# Mutating a nanobody against a DUF5082 protein

The target is a DUF5082 domain-containing protein from Acinetobacter.

Target sequence: MSITKNQLHDRIKDLQVRAYNISEKLNNAGNKEYQSNLFIHSTGNDERMDYGVDSAWYAKLSNKNESVRDNLEVIYRTLIDNDYSDNELKILSDKLDHYTQELTAIEQEYHR

Starting nanobody, numbered sequentially rather than by an antibody scheme: QVQLQESGGGLVQPGGSLRLSCAASGSIFGFRMMGWYRQAPGKQRELVAAILSSGSKDYADSVKGRFTISRDNAKNTVYLQMNSLKPEDTAVYYCTALTKEDFDLYWGQGTQVTVSS

Computed backbone of the complex, before any changes:
Amino acid sequence: MSITKNQLHDRIKDLQVRAYNISEKLNNAGNKEYQSNLFIHSTGNDERMDYGVDSAWYAKLSNKNESVRDNLEVIYRTLIDNDYSDNELKILSDKLDHYTQELTAIEQEYHR
Amino acid sequence: QVQLQESGGGLVQPGGSLRLSCAASGSIFGFRMMGWYRQAPGKQRELVAAILSSGSKDYADSVKGRFTISRDNAKNTVYLQMNSLKPEDTAVYYCTALTKEDFDLYWGQGTQVTVSS
């Protein structure tokens, strides 16, 4: 199996765009949930506890997404500047598969 | 395993200078990249400066001309010279590194830099 640096470069760029879009959606979803829970809290409902958990949940997803973004940024910068063996390109390909799975899981979670 | 130890943070007046250091250990084949991120309260962390194994350097626009990254390869140590500091530079500064044997980004515990009148 032949993996090229150009193929991995393109995958990284695609994942970066995807992670950026996730950041926008998480910010929007968190803001909507916060405003809804402020209204429920002012009416004396017990939803304040759930909102606090929901806010921490969005922050947790955002932190995971941010970690992927930081790794992709640094990897991207090094990819142009270094020669990589076929084995190193395979290791990087496997790591990008992992980031793909992680971003997919985040996307599935915030639709709830 | 890979360990990153920062030093040099502190309190400084606007216009002052600080020099951050980060000693790295635990890499078998050295580092593809070493650099500095920073995070102010309530903000996303941002890459401030990076130095690649080639010697190429990159800086955030907000620090160009004021900050200089350098590397002592014999000591596996990276430095960030920060001049003309502004209150906006107040943040926790994290050393980061990418080793040649994997593609995980490693992080130090961070050092506080506070620029205050």
């Amino acid at each position: 199996m032949s993996i090229t640096k150009n193929q991995l470069h393109d995958r990284i760029k695609d994942l970066q765009v995807r992670a950026y879009n996730i950041s926008e959606k998480l910010n929007n979803a968190g803001n909507k949930e916060y405003q809804s829970n402020l209204f429920i809290h002012s009416t004396g409902n017990d939803e304040r506890m759930d909102y606090g958990v929901d806010s921490a949940w969005y922050a947790k997803l955002s932190n995971k997404n941010e970690s992927v973004r930081d790794n992709l940024e640094v990897i991207y910068r090094t990819l142009i500047d270094n020669d990589y063996s076929d084995n190193e390109l395979k290791i990087l390909s496997d790591k990008l598969d992992h980031y793909t799975q992680e971003l997919t899981a985040i996307e599935q979670e915030y639709h709830r | 395993q890979v360990q990153l130890q920062e030093s040099g943070g502190g309190l400084v007046q606007p216009g002052g200078s600080l020099r951050l250091s980060c000693a790295a250990s635990g890499s078998i084949f050295g580092f593809r990249m070493m650099g500095w991120y920073r995070q102010a309260p309530g903000k996303q962390r941002e890459l401030v400066a990076a130095i690649l194994s080639s010697g190429s350097k990159d800086y955030a626009d907000s620090v160009k001309g004021r900050f200089t990254i350098s590397r002592d390869n014999a000591k596996n140590t990276v430095y960030l010279q920060m001049n003309s500091l502004k209150p906006e530079d107040t943040a926790v500064y994290y050393c980061t590194a990418l080793t040649k044997e994997d593609f995980d980004l490693y992080w130090g515990q961070g050092t506080q830099v506070t620029v205050s009148s």

All structures and binding effects here are computed estimates that experiments would need to confirm.

## Leucine in place of Ser53, glycine in place of Glu101

Should leucine in place of Ser53 (CDR2), together with glycine in place of Glu101 (CDR3), be avoided?

Result: No, the pair boosts predicted binding. Ser53 only grazes the target's Asn82, and Leu53 has no lasting contact. Glu101 has none either, while Gly101 brushes the target's Glu88 and Ile91. Removing a negative charge near Glu88 may help, but neither mutation is tried alone. This variant becomes the parent, the best design so far, on which the next is built.

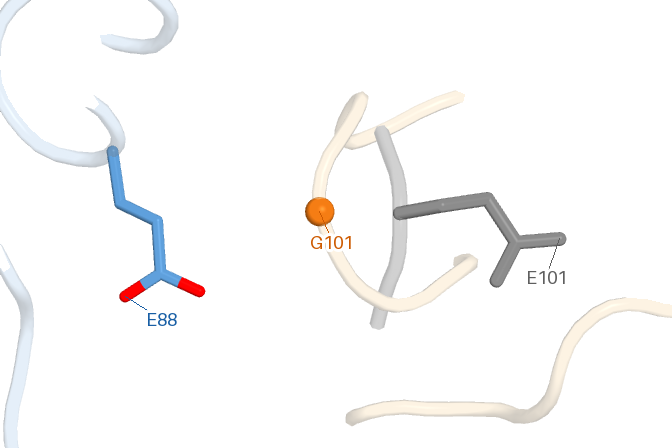
Glycine in place of Glu101 near Glu88, with the old side chain gray, the new one orange and target residues blue. Each close-up shows one of several predicted models, with close polar atoms joined by dashes; some don't hold up in repeat predictions, and the text doesn't count them.

## Glycine in place of Ser56

Is glycine in place of Ser56, in CDR2, a gain or a loss for binding?

Result: Seemingly a loss, by prediction. Neither residue holds a steady contact with the target, though the binder's Phe103 loses its packing on the target's Ile91. The contacts offer no clear cause; glycine may make the loop too flexible. Ser56 stays.

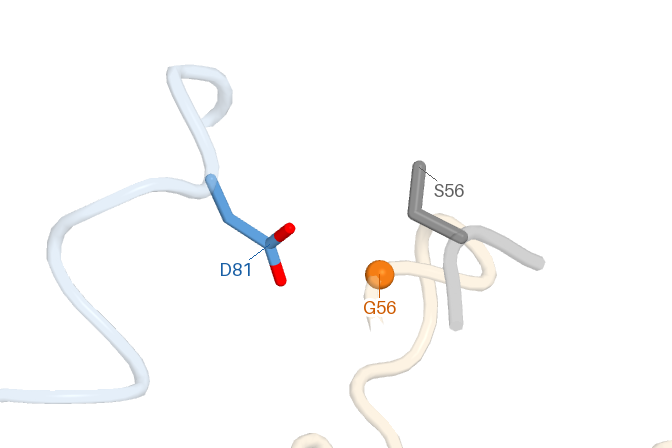
Glycine in place of Ser56, shown with the target's Asp81.

## Tyrosine in place of Asp58

With tyrosine in place of Asp58, in CDR2, is binding stronger or weaker?

Result: Stronger, as modelled. Aspartate forms a salt bridge with the target's Arg77, whereas tyrosine packs against it. An aromatic ring can lie along arginine's flat, charged end, and losing the aspartate may also suit this largely acidic surface. The new parent carries Tyr58.

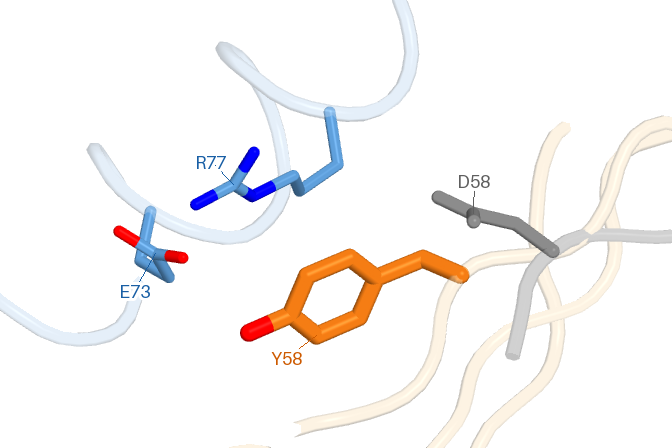
Tyrosine in place of Asp58, with the target's Glu73 and Arg77.

## Leucine in place of Gly101

Does leucine in place of Gly101, in CDR3, leave binding better or worse than the parent's?

Result: Neither; computed binding looks about equal. Glycine skims the target's Glu88 and Ile91, and leucine packs on Glu88. A hydrophobic side chain probably gains little against a charged partner. Gly101 is kept.

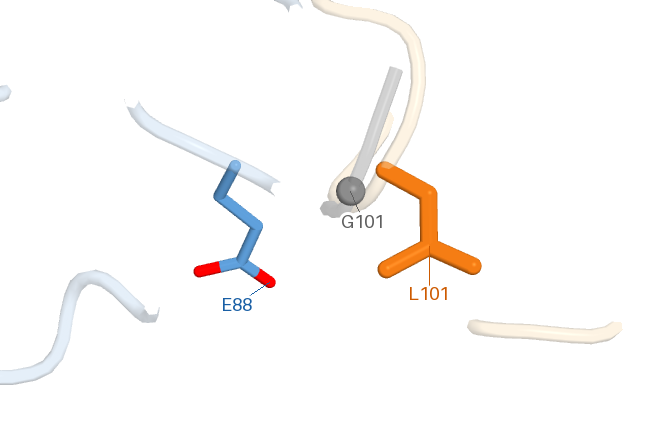
Leucine in place of Gly101, beside the target's Glu88.

## Phenylalanine in place of Met33

Which way does affinity move with phenylalanine in place of Met33, in CDR1?

Result: Upward, in the prediction. Methionine lies against the target's Val74 and Thr78; phenylalanine keeps both and adds Arg77. The broad, rigid ring seems to cover this stretch of helix better, even though the binder's Tyr37 and Gln44 give up contacts with the target's Asp70 and Arg69, respectively. Phe33 joins the parent.

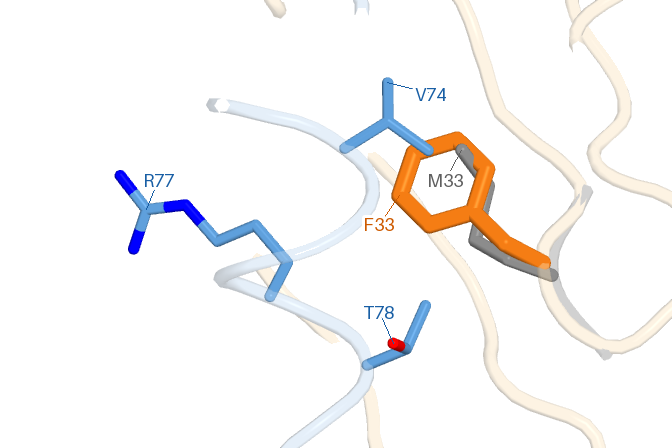
Phenylalanine in place of Met33, with the target's Val74, Arg77 and Thr78.

## Histidine in place of Leu53

Should histidine in place of Leu53, in CDR2, be avoided?

Result: Not necessarily; it is predicted to be neutral. Leucine makes only glancing contact with the target's Asp81, and histidine with Asp81 and Asp83. The position appears too peripheral for this change in polarity to matter. Leu53 remains.

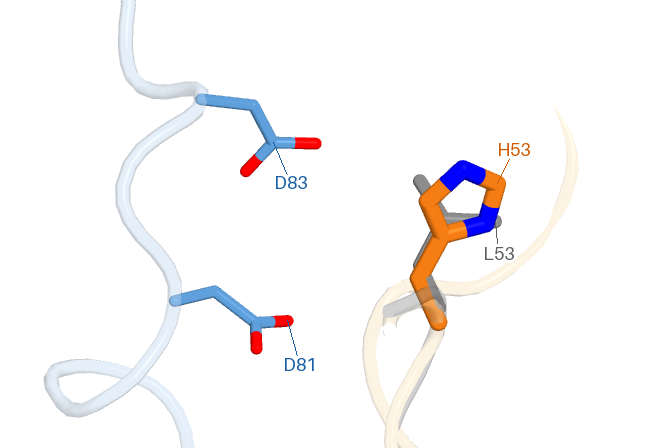
Histidine in place of Leu53, near the target's Asp81 and Asp83.

## Lysine in place of Arg32

Would you call lysine in place of Arg32, in CDR1, a gain or a loss?

Result: A large predicted loss. Both residues pack on the target's Thr78 and Tyr84 and form a salt bridge with its Glu88, so their own contacts do not explain the drop. The binder's Phe33 and Leu52 both lose touch with Thr78, hinting that arginine's longer reach and flat tip help seat the surrounding loops. The parent keeps Arg32.

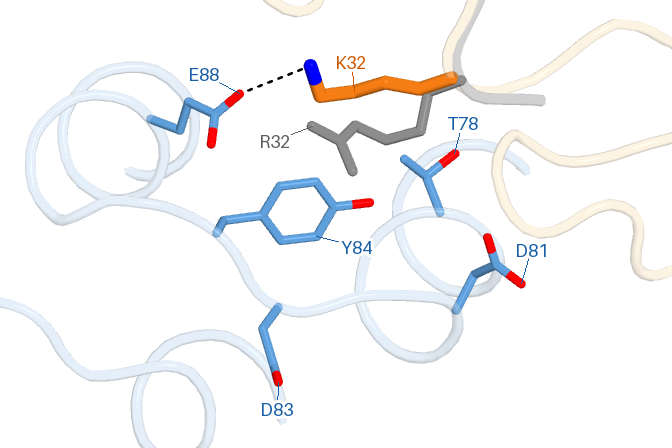
Lysine in place of Arg32, among the target's Thr78, Asp81, Asp83, Tyr84 and Glu88.

## Methionine in place of Leu98

Which word fits binding with methionine in place of Leu98, in CDR3: stronger or weaker?

Result: Weaker, as computed. Leucine rests on the target's Val74, and methionine reaches Ile75 as well, but the binder's Tyr37 comes off Val74. Compact, branched leucine may fit here better than a flexible chain with a longer reach. Leu98 stays.

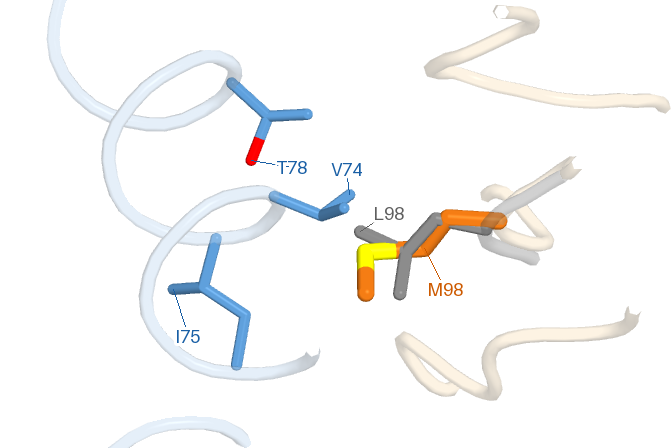
Methionine in place of Leu98, with the target's Val74, Ile75 and Thr78.

## Alanine in place of Leu52

Does alanine in place of Leu52, in CDR2, make the nanobody bind better or worse?

Result: Worse, by prediction. Leucine packs against the target's Thr78 and Asp81, while alanine merely grazes its Asn82. The hydrogen bond from the binder's Ser54 to Asp81 also disappears, suggesting that leucine's bulk both fills space and positions the loop. Leu52 is retained.

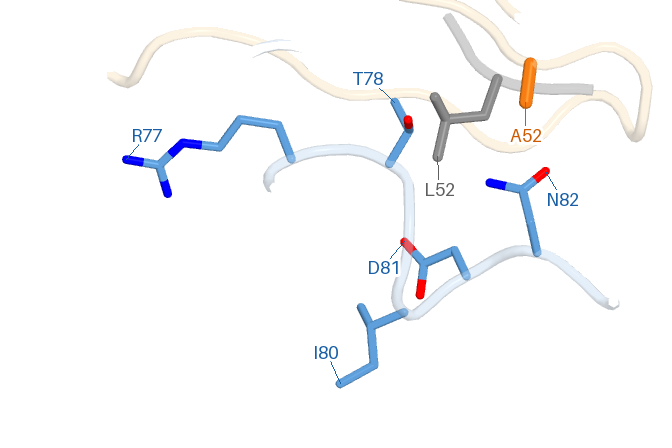
Alanine in place of Leu52, with the target's Arg77, Thr78, Ile80, Asp81 and Asn82.

## Threonine in place of Lys100

In which direction does threonine in place of Lys100, in CDR3, move affinity?

Result: Sharply downward, as modelled. Lysine forms a salt bridge with the target's Glu88, and short, uncharged threonine finds no steady partner. That glutamate seems to favor positive charge from both Arg32 and Lys100 of the binder. The parent is unchanged.

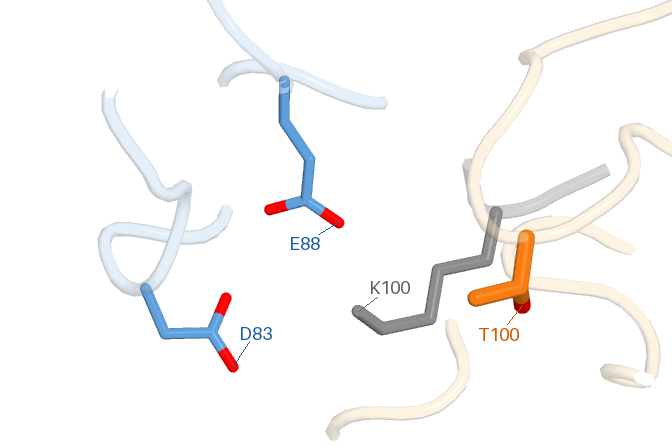
Threonine in place of Lys100, near the target's Asp83 and Glu88.

## Glutamate in place of Asp104

Is glutamate in place of Asp104, in CDR3, a mutation to avoid?

Result: Not necessarily; the computed effect is neutral. Either acid forms a salt bridge with the target's Lys95, whose flexible side chain can presumably accommodate the extra length. Asp104 stays.

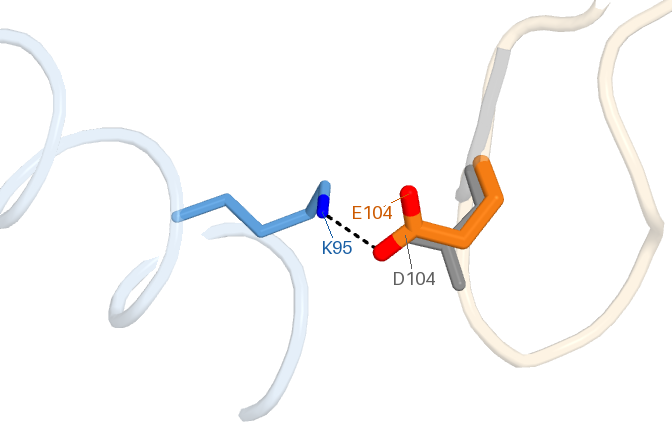
Glutamate in place of Asp104, with the target's Lys95.

## Phenylalanine in place of Leu105

Does phenylalanine in place of Leu105, in CDR3, count as a gain or a loss?

Result: A loss, according to the prediction. Leucine packs on the target's Asp70, Asn71 and Val74. Phenylalanine keeps the last two but trades Asp70 for Ile75, and the binder's Phe33 slips off the target's Thr78. The ring may be too bulky to sit as leucine does, so the parent keeps Leu105.

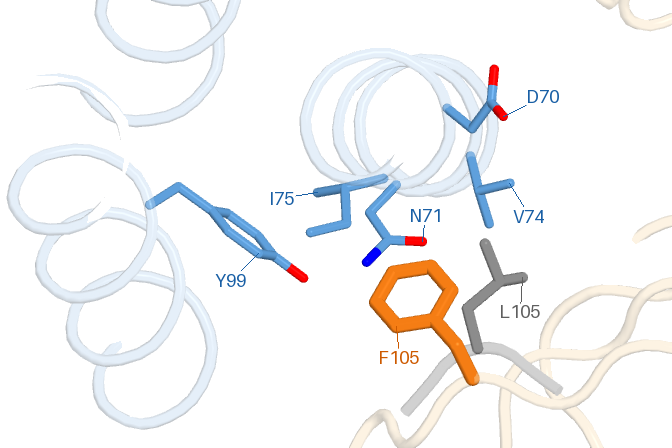
Phenylalanine in place of Leu105, with the target's Asp70, Asn71, Val74, Ile75 and Tyr99.

## Tyrosine in place of Leu105

Is binding stronger or weaker with tyrosine in place of Leu105?

Result: Much weaker, as computed. Like phenylalanine, tyrosine contacts the target's Asn71, Val74 and Ile75 and leaves Asp70. The contacts do not show why it fares worse still, though its hydroxyl adds length and may be costly to bury. Leu105 again remains.

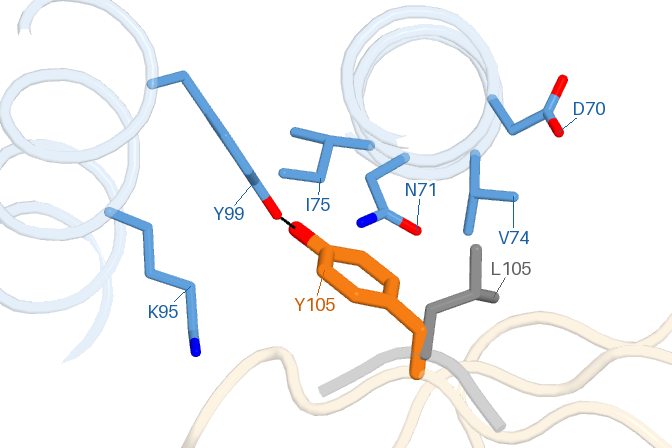
Tyrosine in place of Leu105, with the target's Asp70, Asn71, Val74, Ile75, Lys95 and Tyr99.

## Phenylalanine in place of Ser56

Does phenylalanine in place of Ser56, in CDR2, leave binding better or worse than the parent's?

Result: Neither; predicted binding is about the same. In this parent, serine lightly touches the target's Ile80 and Asp81, while phenylalanine packs on Ile80. The position seems to have room for a ring without rewarding one. Ser56 is kept.

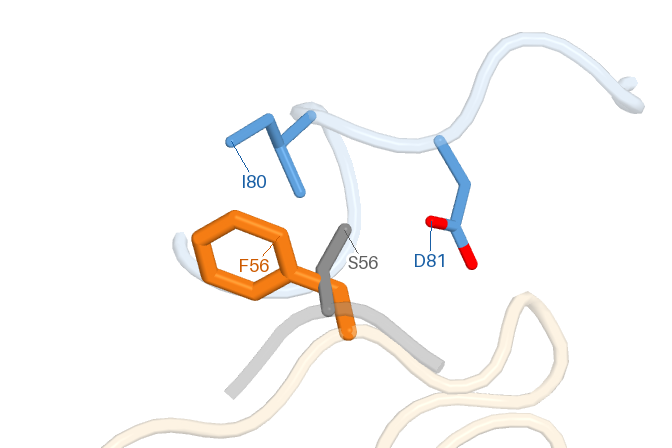
Phenylalanine in place of Ser56, beside the target's Ile80 and Asp81.

## Methionine in place of both Arg32 and Lys100

Where does affinity go with methionine in place of both Arg32 (CDR1) and Lys100 (CDR3)?

Result: Far downward, in the prediction. Met32 still packs on the target's Thr78 and Tyr84, but Met100 has no stable contact, and both salt bridges to the target's Glu88 vanish. The binder's Phe103 also loses the target's Glu88 and Lys95. Lost charge pairing is the likely cause, though each mutation's share is unknown. Neither is kept.

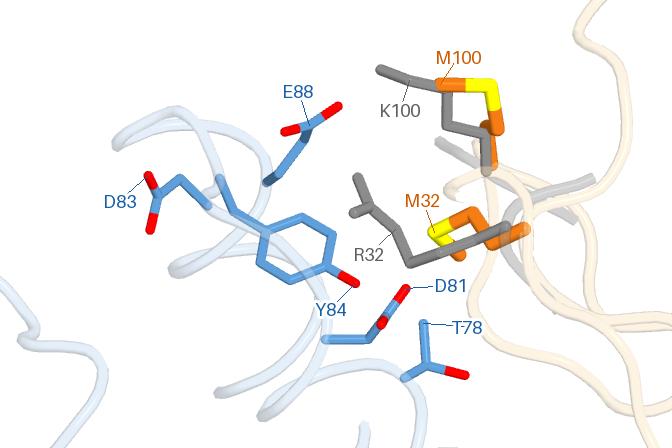
Methionine in place of Arg32 and Lys100, with the target's Thr78, Asp81, Asp83, Tyr84 and Glu88.

## Phenylalanine in place of Arg32, aspartate in place of Tyr58

Should phenylalanine in place of Arg32 (CDR1), combined with aspartate in place of Tyr58 (CDR2), be avoided?

Result: Yes, predicted binding drops steeply. Phe32 preserves the packing on the target's Thr78 and Tyr84 but cannot form the salt bridge to its Glu88. Asp58 trades packing on the target's Arg77 for a salt bridge, undoing an earlier gain. Both mutations plausibly contribute, and the parent takes neither.

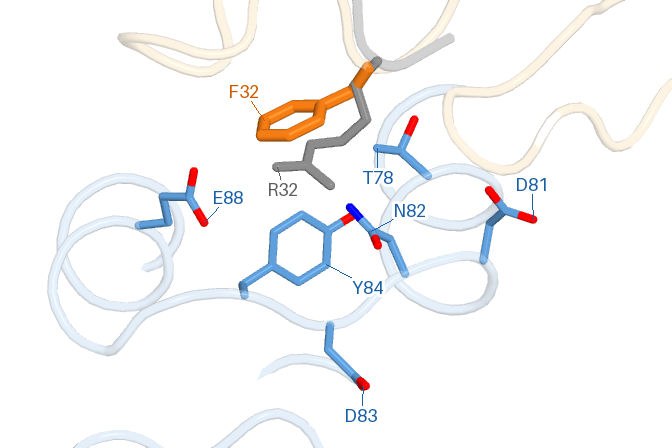
Phenylalanine in place of Arg32, with the target's Thr78, Asp81, Asn82, Asp83, Tyr84 and Glu88.

## Aspartate in place of Leu52

In your view, is aspartate in place of Leu52, in CDR2, a gain or a loss?

Result: A large loss, as modelled. Aspartate hydrogen-bonds to the target's Asn82 but gives up leucine's packing on Thr78 and Asp81. As with alanine, the binder's Ser54 loses its bond to Asp81, and repulsion between the two aspartates may deepen the penalty. Leu52 stays.

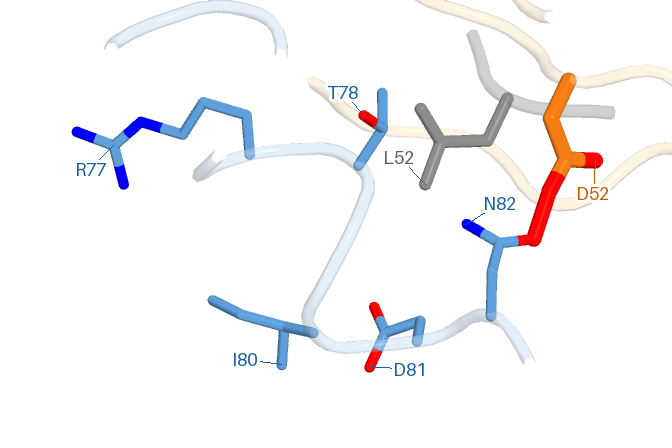
Aspartate in place of Leu52, with the target's Arg77, Thr78, Ile80, Asp81 and Asn82.

## The best design and what the target favors

The best design carries Phe33, Leu53, Tyr58 and Gly101. It is predicted to bind far better than the starting nanobody, with a confidently modelled interface.

Final sequence: QVQLQESGGGLVQPGGSLRLSCAASGSIFGFRFMGWYRQAPGKQRELVAAILLSGSKYYADSVKGRFTISRDNAKNTVYLQMNSLKPEDTAVYYCTALTKGDFDLYWGQGTQVTVSS

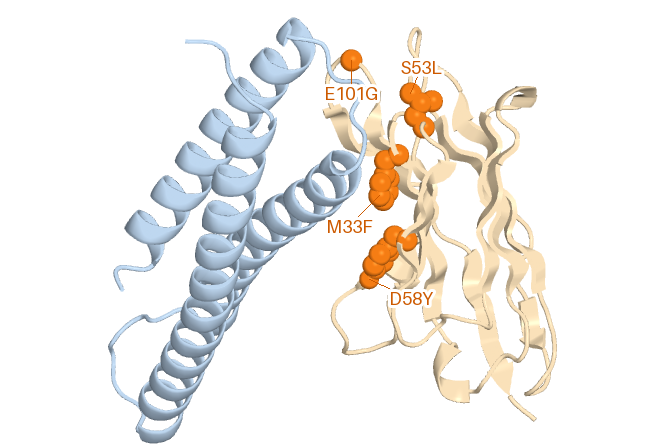
The final complex, with the target pale blue, the binder pale orange and side chains that differ from the start as orange spheres.

The predictions favor positive charge facing the target's Glu88, from the binder's Arg32 and Lys100, and an acid at binder position 104 facing the target's Lys95. Along the target's helix from Asp70 to Thr78, they favor aromatic rings at binder positions 33 and 58, both against Arg77, and leucines at 52, 98 and 105.

The binder's Phe103 packs on the target's Tyr84, Glu88, Ile91, Leu92 and Lys95, while its Ser54 bonds to the target's Asp81 and its framework Arg45 pairs with the target's Asp70. None of these three is mutated, so their importance is inferred from contacts alone. Binder positions 53, 56 and 101 tolerate some variety.

The predictions argue against replacing Arg32 even with lysine, removing the charge of Lys100, putting a small or acidic residue at 52, and using glycine at 56, methionine at 98 or an aromatic ring at 105.